# Mutating a minibinder against a biotin/lipoyl-containing protein

The target was a biotin/lipoyl-containing protein from Actinomycetes.

Target sequence: MARLAIRMPKMSMTMTEGEVSTWMVKVGDEVANGDVVCEVMTDKVDMEVESTVSGTLVEIVVESGTVAVGEPIGWVEGEDDGGGFGDLLTAPAATDAGPVADLPTEPEPAPQPDPQP

Starting binder sequence: DSEAEEFIAMYFRNLERQIKKDEELGEIFGDEFEEYKEEYRRIEREGRSEERLRRLLERIEKFAEEVTRFRRRRRRRRLEKLRRRKKKKR

Computed backbone of the complex, before any changes:
Amino acid sequence: MARLAIRMPKMSMTMTEGEVSTWMVKVGDEVANGDVVCEVMTDKVDMEVESTVSGTLVEIVVESGTVAVGEPIGWVEGEDDGGGFGDLLTAPAATDAGPVADLPTEPEPAPQPDPQP
Amino acid sequence: DSEAEEFIAMYFRNLERQIKKDEELGEIFGDEFEEYKEEYRRIEREGRSEERLRRLLERIEKFAEEVTRFRRRRRRRRLEKLRRRKKKKR
């Protein structure tokens, strides 16, 4: 089992922090990659944070309040994506296979985004 | 750059969930949301351009602000209705 962080995501190019307002899950709940875990409010938008990891939520670090982008807001214990990755998942999460599963109309085998500038 | 595509994907997932869960949002914002999704597909088909992606992201961001503003206004009305009920009776 590995401890995997759910982190405050960057939701715009200028965002440095967001306010956690409501959790939709509680410690002990199973979460899957892509599941909504909490709602975050910014100056302009309310948006839902999706888990980038799968497993059991074992800790809520920030129940409510302001958190800087990139800081952990919760911890999940789970398998390392089918046993391939080990404990490295405290860094940028599982590869590109996880984050975009909720956009089925665009097949993942499309070429990578444009070459980096 | 690849950052614009990541933001677009995040906004689309978020907006789709909000719109699907909420019939009123679907009625008001659903058609416009579908147009943004089609524009993204067109950009991918016709030739990816970082400038086109960035312009699309800006429009999506403003759209998300509108949806948020509507949701916040609706929440405020519901709270006010609740306060008027309590004030009127008990």
């Amino acid at each position: 089992m590995a401890r995997l962080a759910i982190r405050m995501p960057k939701m715009s190019m200028t965002m440095t922090e967001g306010e956690v307002s409501t959790w939709m899950v509680k410690v002990g709940d199973e979460v899957a990659n892509g599941d909504v875990v909490c709602e975050v409010m910014t100056d302009k938008v309310d948006m839902e944070v999706e888990s980038t990891v799968s497993g059991t939520l074992v800790e809520i670090v920030v129940e409510s309040g302001t958190v800087a982008v990139g800081e952990p807001i919760g911890w999940v214990e789970g398998e390392d994506d089918g046993g391939g990755f080990g404990d490295l998942l405290t860094a940028p999460a599982a590869t590109d296979a996880g984050p975009v599963a909720d956009l089925p109309t665009e097949p993942e085998p499309a070429p990578q985004p444009d070459p980096q500038p | 750059d690849s950052e614009a595509e990541e933001f677009i994907a995040m906004y689309f997932r978020n907006l789709e969930r909000q719109i699907k869960k909420d019939e009123e949002l679907g009625e008001i914002f659903g058609d416009e949301f579908e147009e943004y999704k089609e524009e993204y597909r067109r950009i991918e088909r016709e030739g990816r351009s970082e400038e086109r992606l960035r312009r699309l992201l800006e429009r999506i961001e403003k759209f998300a602000e509108e949806v948020t503003r509507f949701r916040r206004r609706r929440r405020r009305r519901r709270l006010e209705k609740l306060r008027r009920r309590k004030k009127k009776k008990r």

All structures and binding outcomes described here were predicted by computer, not measured.

1. Mutating the binder's Glu3 and Glu50 to Gln was expected to leave affinity about the same, so neither was kept. Gln3, in the first helix, still lay against the target's Met13 but lost the salt bridge to its Lys10, suggesting that this charge pair was dispensable. Binder position 50 made no lasting contact in either form.

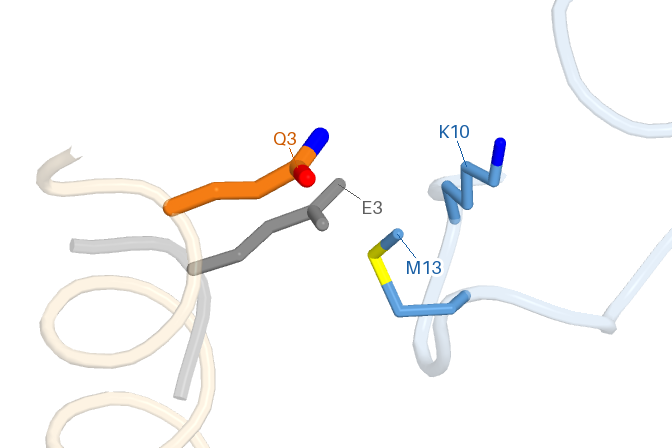
Glu3 to Gln beside the target's Lys10 and Met13, with the old side chain in gray, the new one in orange and target residues in blue. Dashes in these pictures mark polar contacts in a single prediction; the text counts only contacts that most of the models share.

2. Lys21 to Phe, Glu65 to Leu and Thr68 to Met together were expected to reduce affinity sharply, and the binder could not be placed reliably. Lys21 had formed a salt bridge with the target's Glu48. In the third helix, Glu65 had rested against the target's Lys44, while Thr68 had touched its Val45 and hydrogen-bonded to its Asp46 backbone. Hydrophobic replacements may have suited these polar partners poorly.

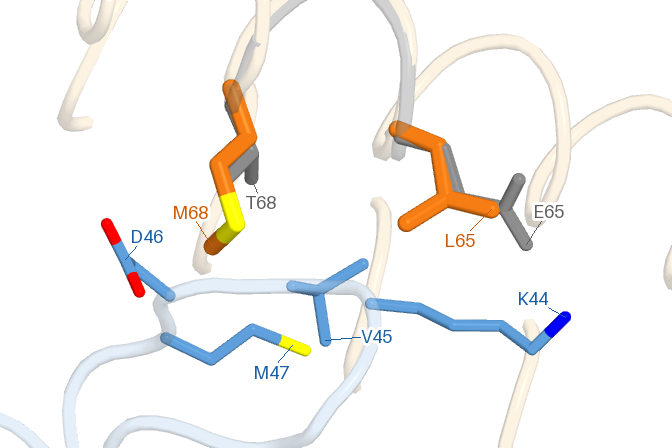
Thr68 to Met and Glu65 to Leu, overlaid on the earlier pose near target residues Lys44 to Met47.

3. The next variant combined Phe12 to Tyr, Glu65 to Arg and Arg71 to Tyr, and a large reduction in affinity was expected. Arg65 brought a positive charge near the target's positive Lys44. Tyr71 gave up a salt bridge to the target's Glu39 and only grazed its Asp46. Either could have hurt, while position 12 stayed out of contact.

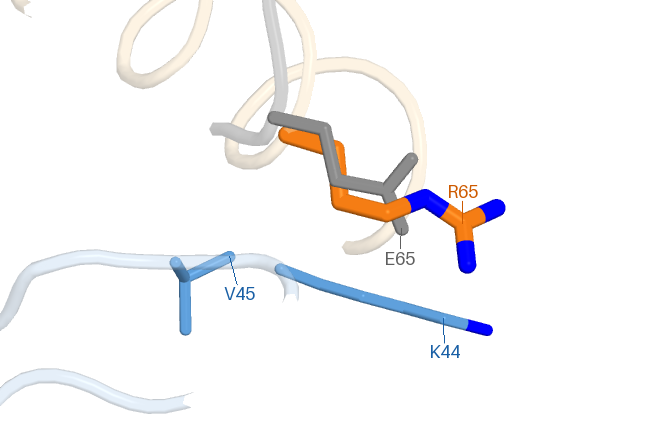
Glu65 to Arg beside the target's Lys44 and Val45.

4. Glu5 to Gln with Arg71 to Phe was expected to reduce affinity. Position 5 had no regular partner before or after, making the lost salt bridge from Arg71 to the target's Glu39 the likelier cause. Like tyrosine, phenylalanine had no charge to offer this acidic patch and merely brushed the target's Asp46.

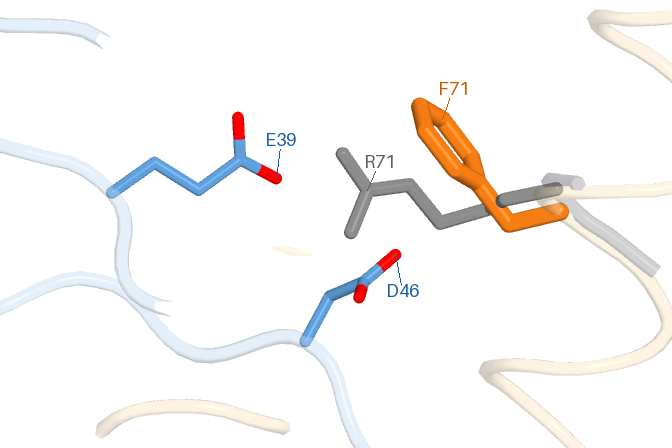
Arg71 to Phe near the target's Glu39 and Asp46.

5. Pairing Ala64 to Lys with Thr68 to Asp lowered the expected affinity. Lys64 made fuller contact with the target's Val45 and hydrogen-bonded to its Asp46 backbone. Asp68 kept threonine's bond to that backbone, but lost the Val45 contact and put a negative charge beside Asp46. Repulsion may have outweighed the gains, and the binder's Arg72 also lost its bond to the target's Thr42 backbone.

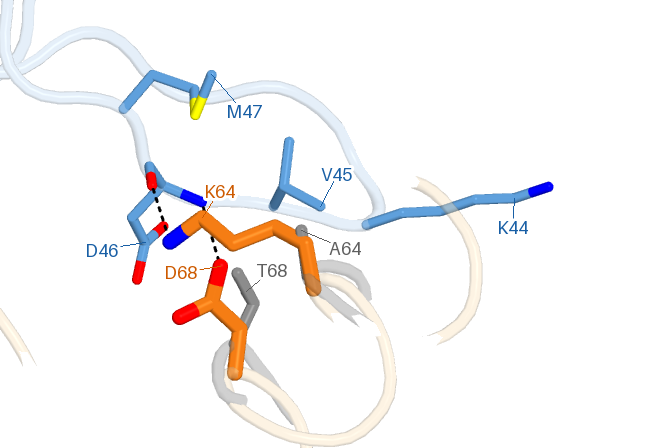
Thr68 to Asp and Ala64 to Lys alongside target residues Lys44 to Met47.

6. Glu3 to Asp, Ala64 to Val and Arg72 to His were expected to reduce affinity greatly. Arg72 had made a salt bridge with the target's Asp46 and a hydrogen bond to its Thr42 backbone, whereas the shorter, mostly neutral histidine kept only a hydrogen bond and close contact with Asp46. Asp3 lost the salt bridge to the target's Lys10, and Val64 settled against its Val45. The binder also moved, which made the cause harder to assign.

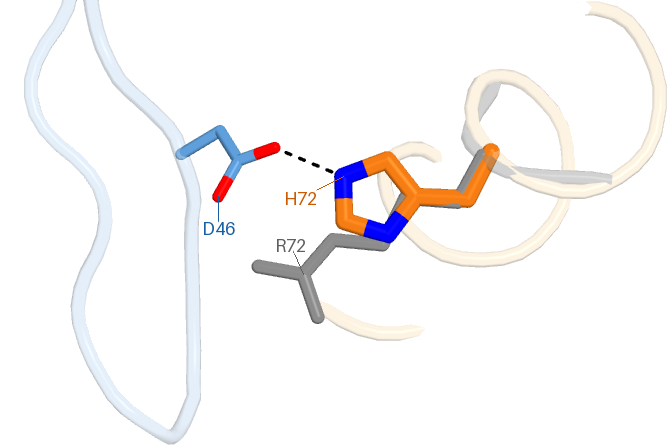
Arg72 to His near the target's Asp46, with the old binder overlaid on the new pose.

7. With Ala9 to Thr, Arg41 to Asn and Ala64 to Leu, the expected affinity hardly changed. Positions 9 and 41 remained outside the interface. Leu64 reached the target's Val45 and Met47, where alanine had only skimmed Val45, and the binder shifted. The added hydrophobic contact brought no evident net benefit.

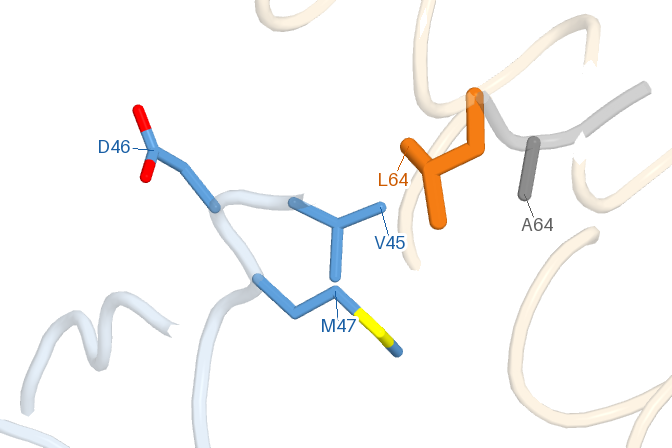
Ala64 to Leu beside the target's Val45, Asp46 and Met47.

8. Glu5 to Asn plus Phe7 to Arg was expected to reduce affinity. Phe7 had covered the target loop from Lys10 to Met13. Arginine touched only Lys10, placing two positive charges together, and probably made a poor cover for the loop's methionines. The binder moved and its Glu3 lost the salt bridge to Lys10, while position 5 still had no partner.

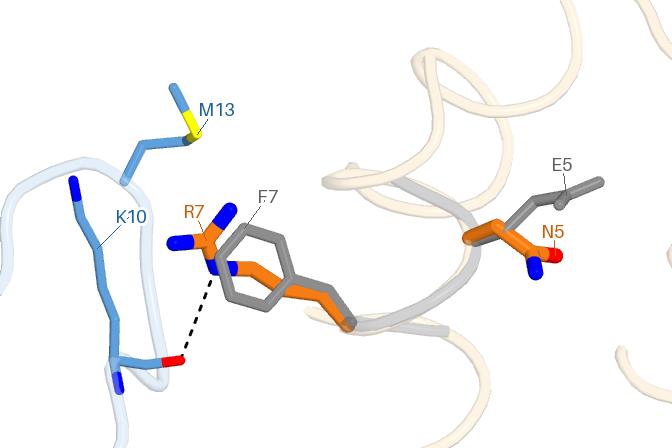
Phe7 to Arg and Glu5 to Asn near the target's Lys10 and Met13, with the old binder overlaid on the new pose.

9. Ala9 to Met, Gln18 to Tyr and Glu61 to Met were expected to enhance affinity, and this variant became the running best. Gln18 had scarcely reached the target's Asp46, but tyrosine lay along the strand from Asp46 to Glu48 and hydrogen-bonded to the target's Glu39. The binder's Asn14 and Arg72 gained bonds to the backbones of target Asp46 and Val45, respectively, and its Arg71 added a salt bridge to Asp46. Met9 made no contact and Met61 only grazed the target's Ser12, so Tyr18 was the likeliest contributor, though it was not tested alone.

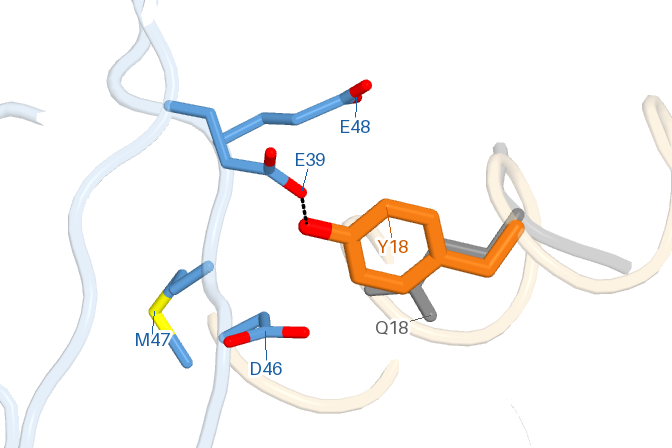
Gln18 to Tyr beside the target's Glu39, Asp46, Met47 and Glu48.

10. Arg17 to Phe with Tyr18 to Arg brought a steep drop in expected affinity. Phe17 still touched the target's Val36 and Glu48 but lost arginine's salt bridges to Glu48 and Glu50. Arg18 formed its own with the target's Glu39 and Glu48, while the binder's Lys21 lost its bridge and Asn14 lost a backbone bond. Moving the positive charge one position along apparently could not replace the original network.

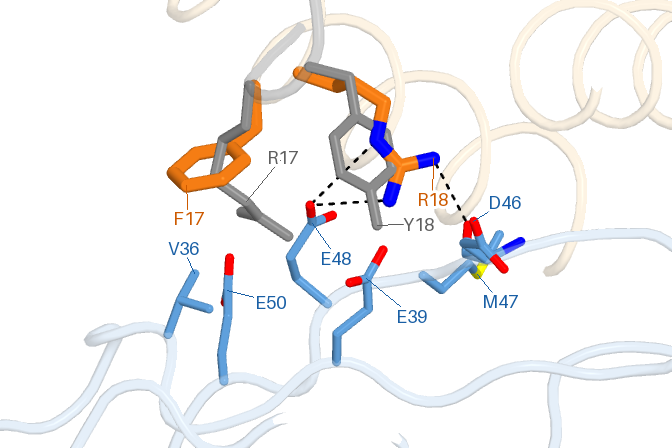
Tyr18 to Arg and Arg17 to Phe among target residues including Val36, Glu39, Glu48 and Glu50.

11. Glu3 to Leu, Arg71 to Pro and Arg72 to Leu were expected to reduce affinity severely, and no dependable bound arrangement emerged. Glu3 had only been touching the target's Met13, but the two arginines had supplied salt bridges to its Glu39 and Asp46, along with backbone bonds. Neither replacement could do that, and proline may also have distorted the third helix.

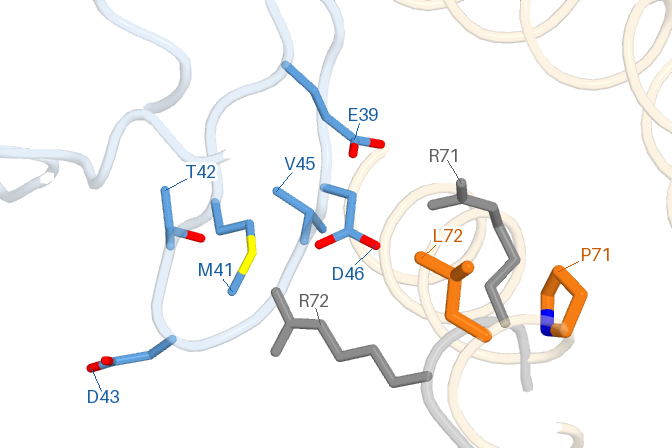
Arg72 to Leu and Arg71 to Pro, overlaid on the earlier pose near the target's Glu39, Thr42, Val45 and Asp46.

12. For Arg13 to Lys with Arg17 to Met, the expected reduction in affinity was large. Lys13 preserved the salt bridge to the target's Glu50. Met17 touched only the target's Glu48, losing both salt bridges and the contact with its Val36. Together with variant 10, this suggested that position 17 needed a long, positive side chain.

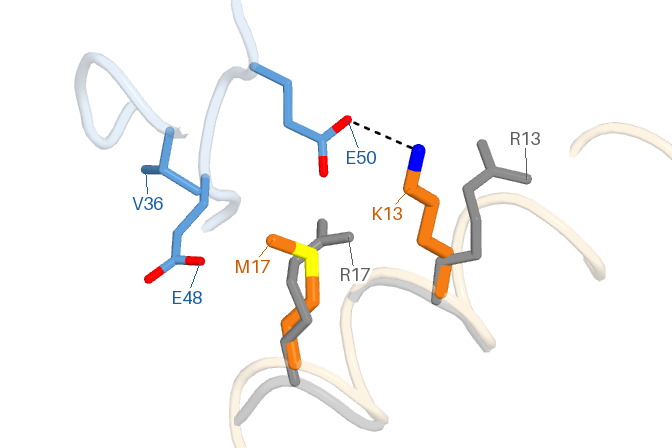
Arg17 to Met and Arg13 to Lys near the target's Val36, Glu48 and Glu50, with the old binder overlaid on the new pose.

13. Asn14 to Asp, Met61 to Gln and Ala64 to Pro were expected to cut affinity heavily, leaving the binder's placement uncertain. Asn14 had hydrogen-bonded to the backbone at the target's Asp46 and Glu48. Aspartate lacks the amide's hydrogen-bond donor and would bring negative charge to an acidic strand. Positions 61 and 64 had made only glancing contacts, but a helix-breaking proline could also explain the result.

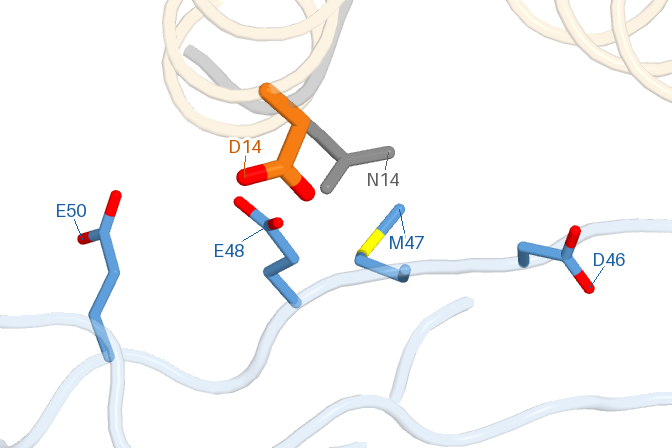
Asn14 to Asp, overlaid on the earlier pose beside the target's Asp46, Met47, Glu48 and Glu50.

14. Combining Phe7 to Leu and Asn14 to Phe was expected to reduce affinity. Leu7 kept contact with the target's Met11, Ser12 and Met13, though not Lys10. Phe14 lay against the target's Val45 and Met47 but could not make asparagine's two backbone bonds, which was plausibly the greater loss. The binder shifted, and its Tyr11 lost contact with Met47.

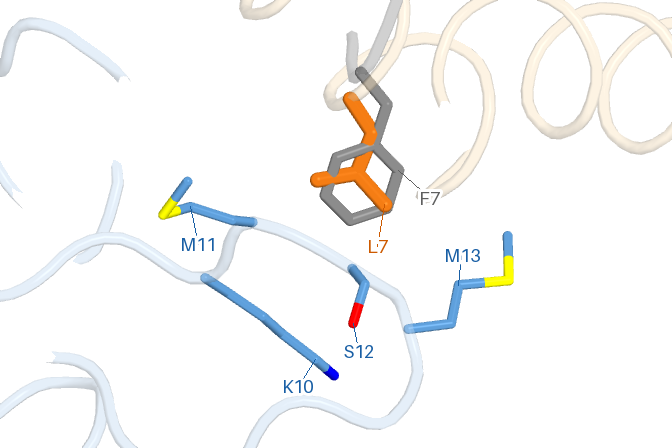
Phe7 to Leu against the target loop from Lys10 to Met13.

15. Expected affinity fell with Phe7 to Val and Lys21 to Tyr. Valine seemed too short for the target loop, only brushing Lys10 and Met11, and Tyr21 made no lasting contact in place of the salt bridge to the target's Glu48. The binder's Asn14 and Arg72 each lost a backbone bond, despite a few new contacts elsewhere.

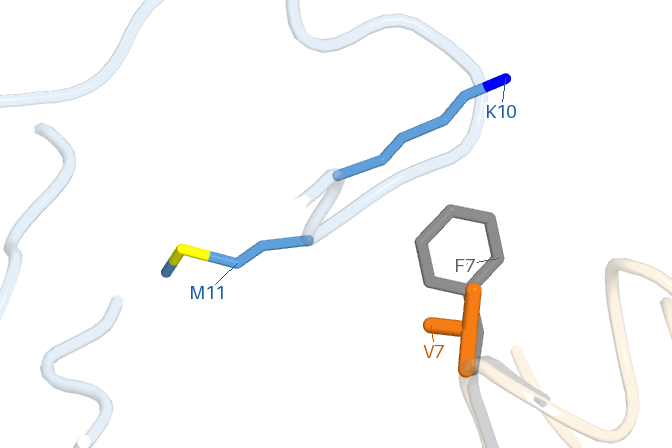
Phe7 to Val near the target's Lys10 and Met11, with the old binder overlaid on the new pose.

16. Tyr11 to Leu and Lys21 to Ala were expected to reduce affinity. Leu11 still touched the target's Met47 but had no polar group to hydrogen-bond to its Met11 backbone. Ala21 gave up the salt bridge to the target's Glu48. Either missing polar interaction could have been responsible.

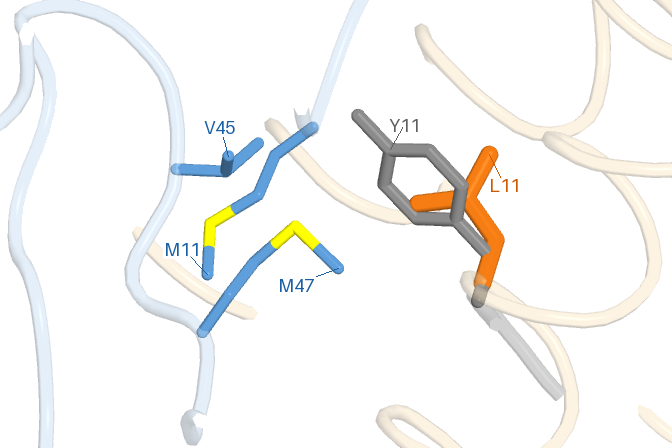
Tyr11 to Leu near the target's Met11, Val45 and Met47.

17. Phe7 to Leu together with Tyr11 to His was expected to enhance affinity, making this variant the running best. Histidine kept both the hydrogen bond to the target's Met11 backbone and the contact with its Met47, while Leu7 covered target residues Met11 to Met13. The binder's Met10 and Leu57 newly reached the target's Pro9 and Met13, respectively, and its Arg17 gained a bond to the Glu48 backbone, although Arg72 lost one to Val45. The smaller side chains may have allowed a closer fit, but neither could be credited alone.

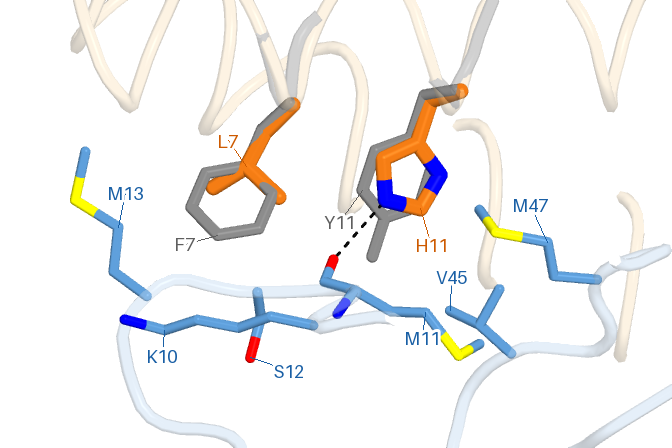
Phe7 to Leu and Tyr11 to His near the target's Lys10 to Met13, Val45 and Met47, with the old binder overlaid on the new pose.

18. Gly26 to Arg, Glu27 to Arg and Arg41 to Glu left the expected affinity essentially unchanged and were not kept. All three sat in the second helix and had no consistent contact with the target before or after, which probably explained why even charge reversals mattered little.

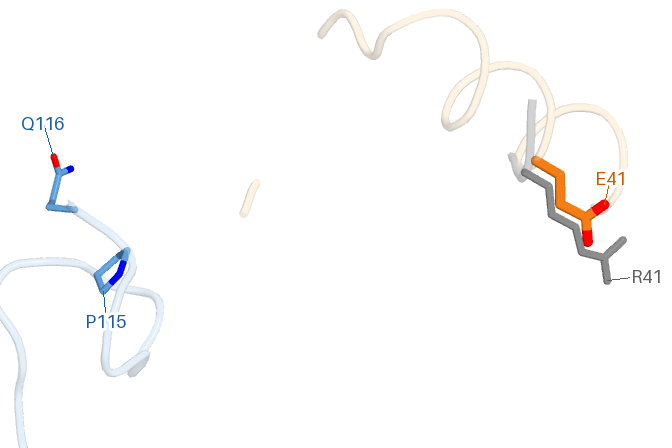
Arg41 to Glu, shown with the target's Pro115 and Gln116.

19. Leu7 to Thr, Arg13 to Leu and Arg72 to Val were expected to reduce affinity drastically, and the complex could not be modelled with confidence. The original residues had covered the target's methionine loop, formed salt bridges to its Glu50 and Asp46, and bonded to its Thr42 and Asp43 backbone. With three separate sites altered, no single mutation could be blamed.

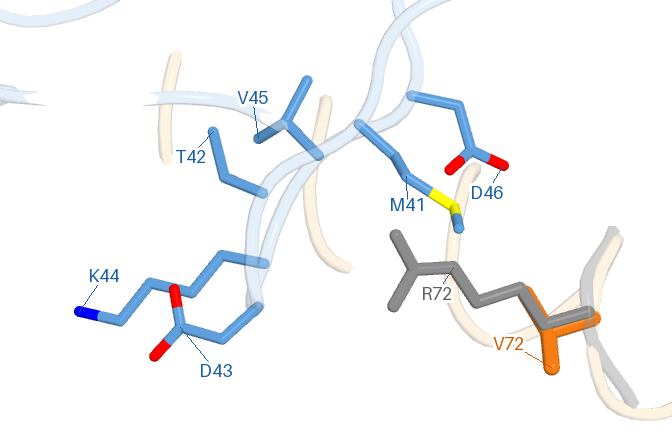
Arg72 to Val, overlaid on the earlier pose near target residues Met41 to Asp46.

The best design overall was variant 17, which carried Phe7 to Leu, Ala9 to Met, Tyr11 to His, Gln18 to Tyr and Glu61 to Met. Its interface was confidently predicted, and it was expected to have higher affinity than the starting binder.

Final binder sequence: DSEAEELIMMHFRNLERYIKKDEELGEIFGDEFEEYKEEYRRIEREGRSEERLRRLLERIMKFAEEVTRFRRRRRRRRLEKLRRRKKKKR

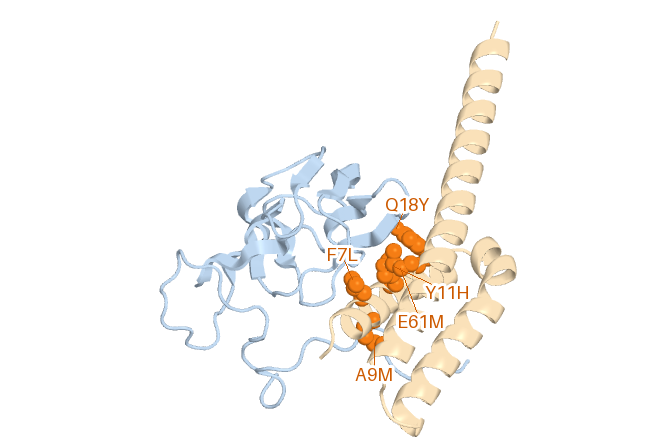
The final complex, with the target in pale blue, the binder in pale orange and side chains that differ from the start as orange spheres.

Although mutations were always tested in combination, the predictions favored a consistent pattern. At the target's loop from Met11 to Met13, they favored a sizeable hydrophobic side chain at binder position 7, such as Leu or Phe, and a hydrogen-bonding ring at 11, with Met10 alongside. Along the target's strand from Asp46 to Glu48, they favored Asn14 and Thr68 for backbone hydrogen bonds, and Tyr18 to lie across the strand and reach Glu39.

Around that strand, the predictions favored positive binder residues: Arg13, Arg17 and Lys21 facing the target's Glu48 and Glu50, and Arg71 and Arg72 facing its Glu39 and Asp46. They disfavored variants that traded these polar interactions for hydrophobic bulk, put proline in the third helix, or placed like charges next to the target's Lys10, Lys44 or Asp46. Binder position 3 and the sites tested in the second helix appeared to leave more room for change.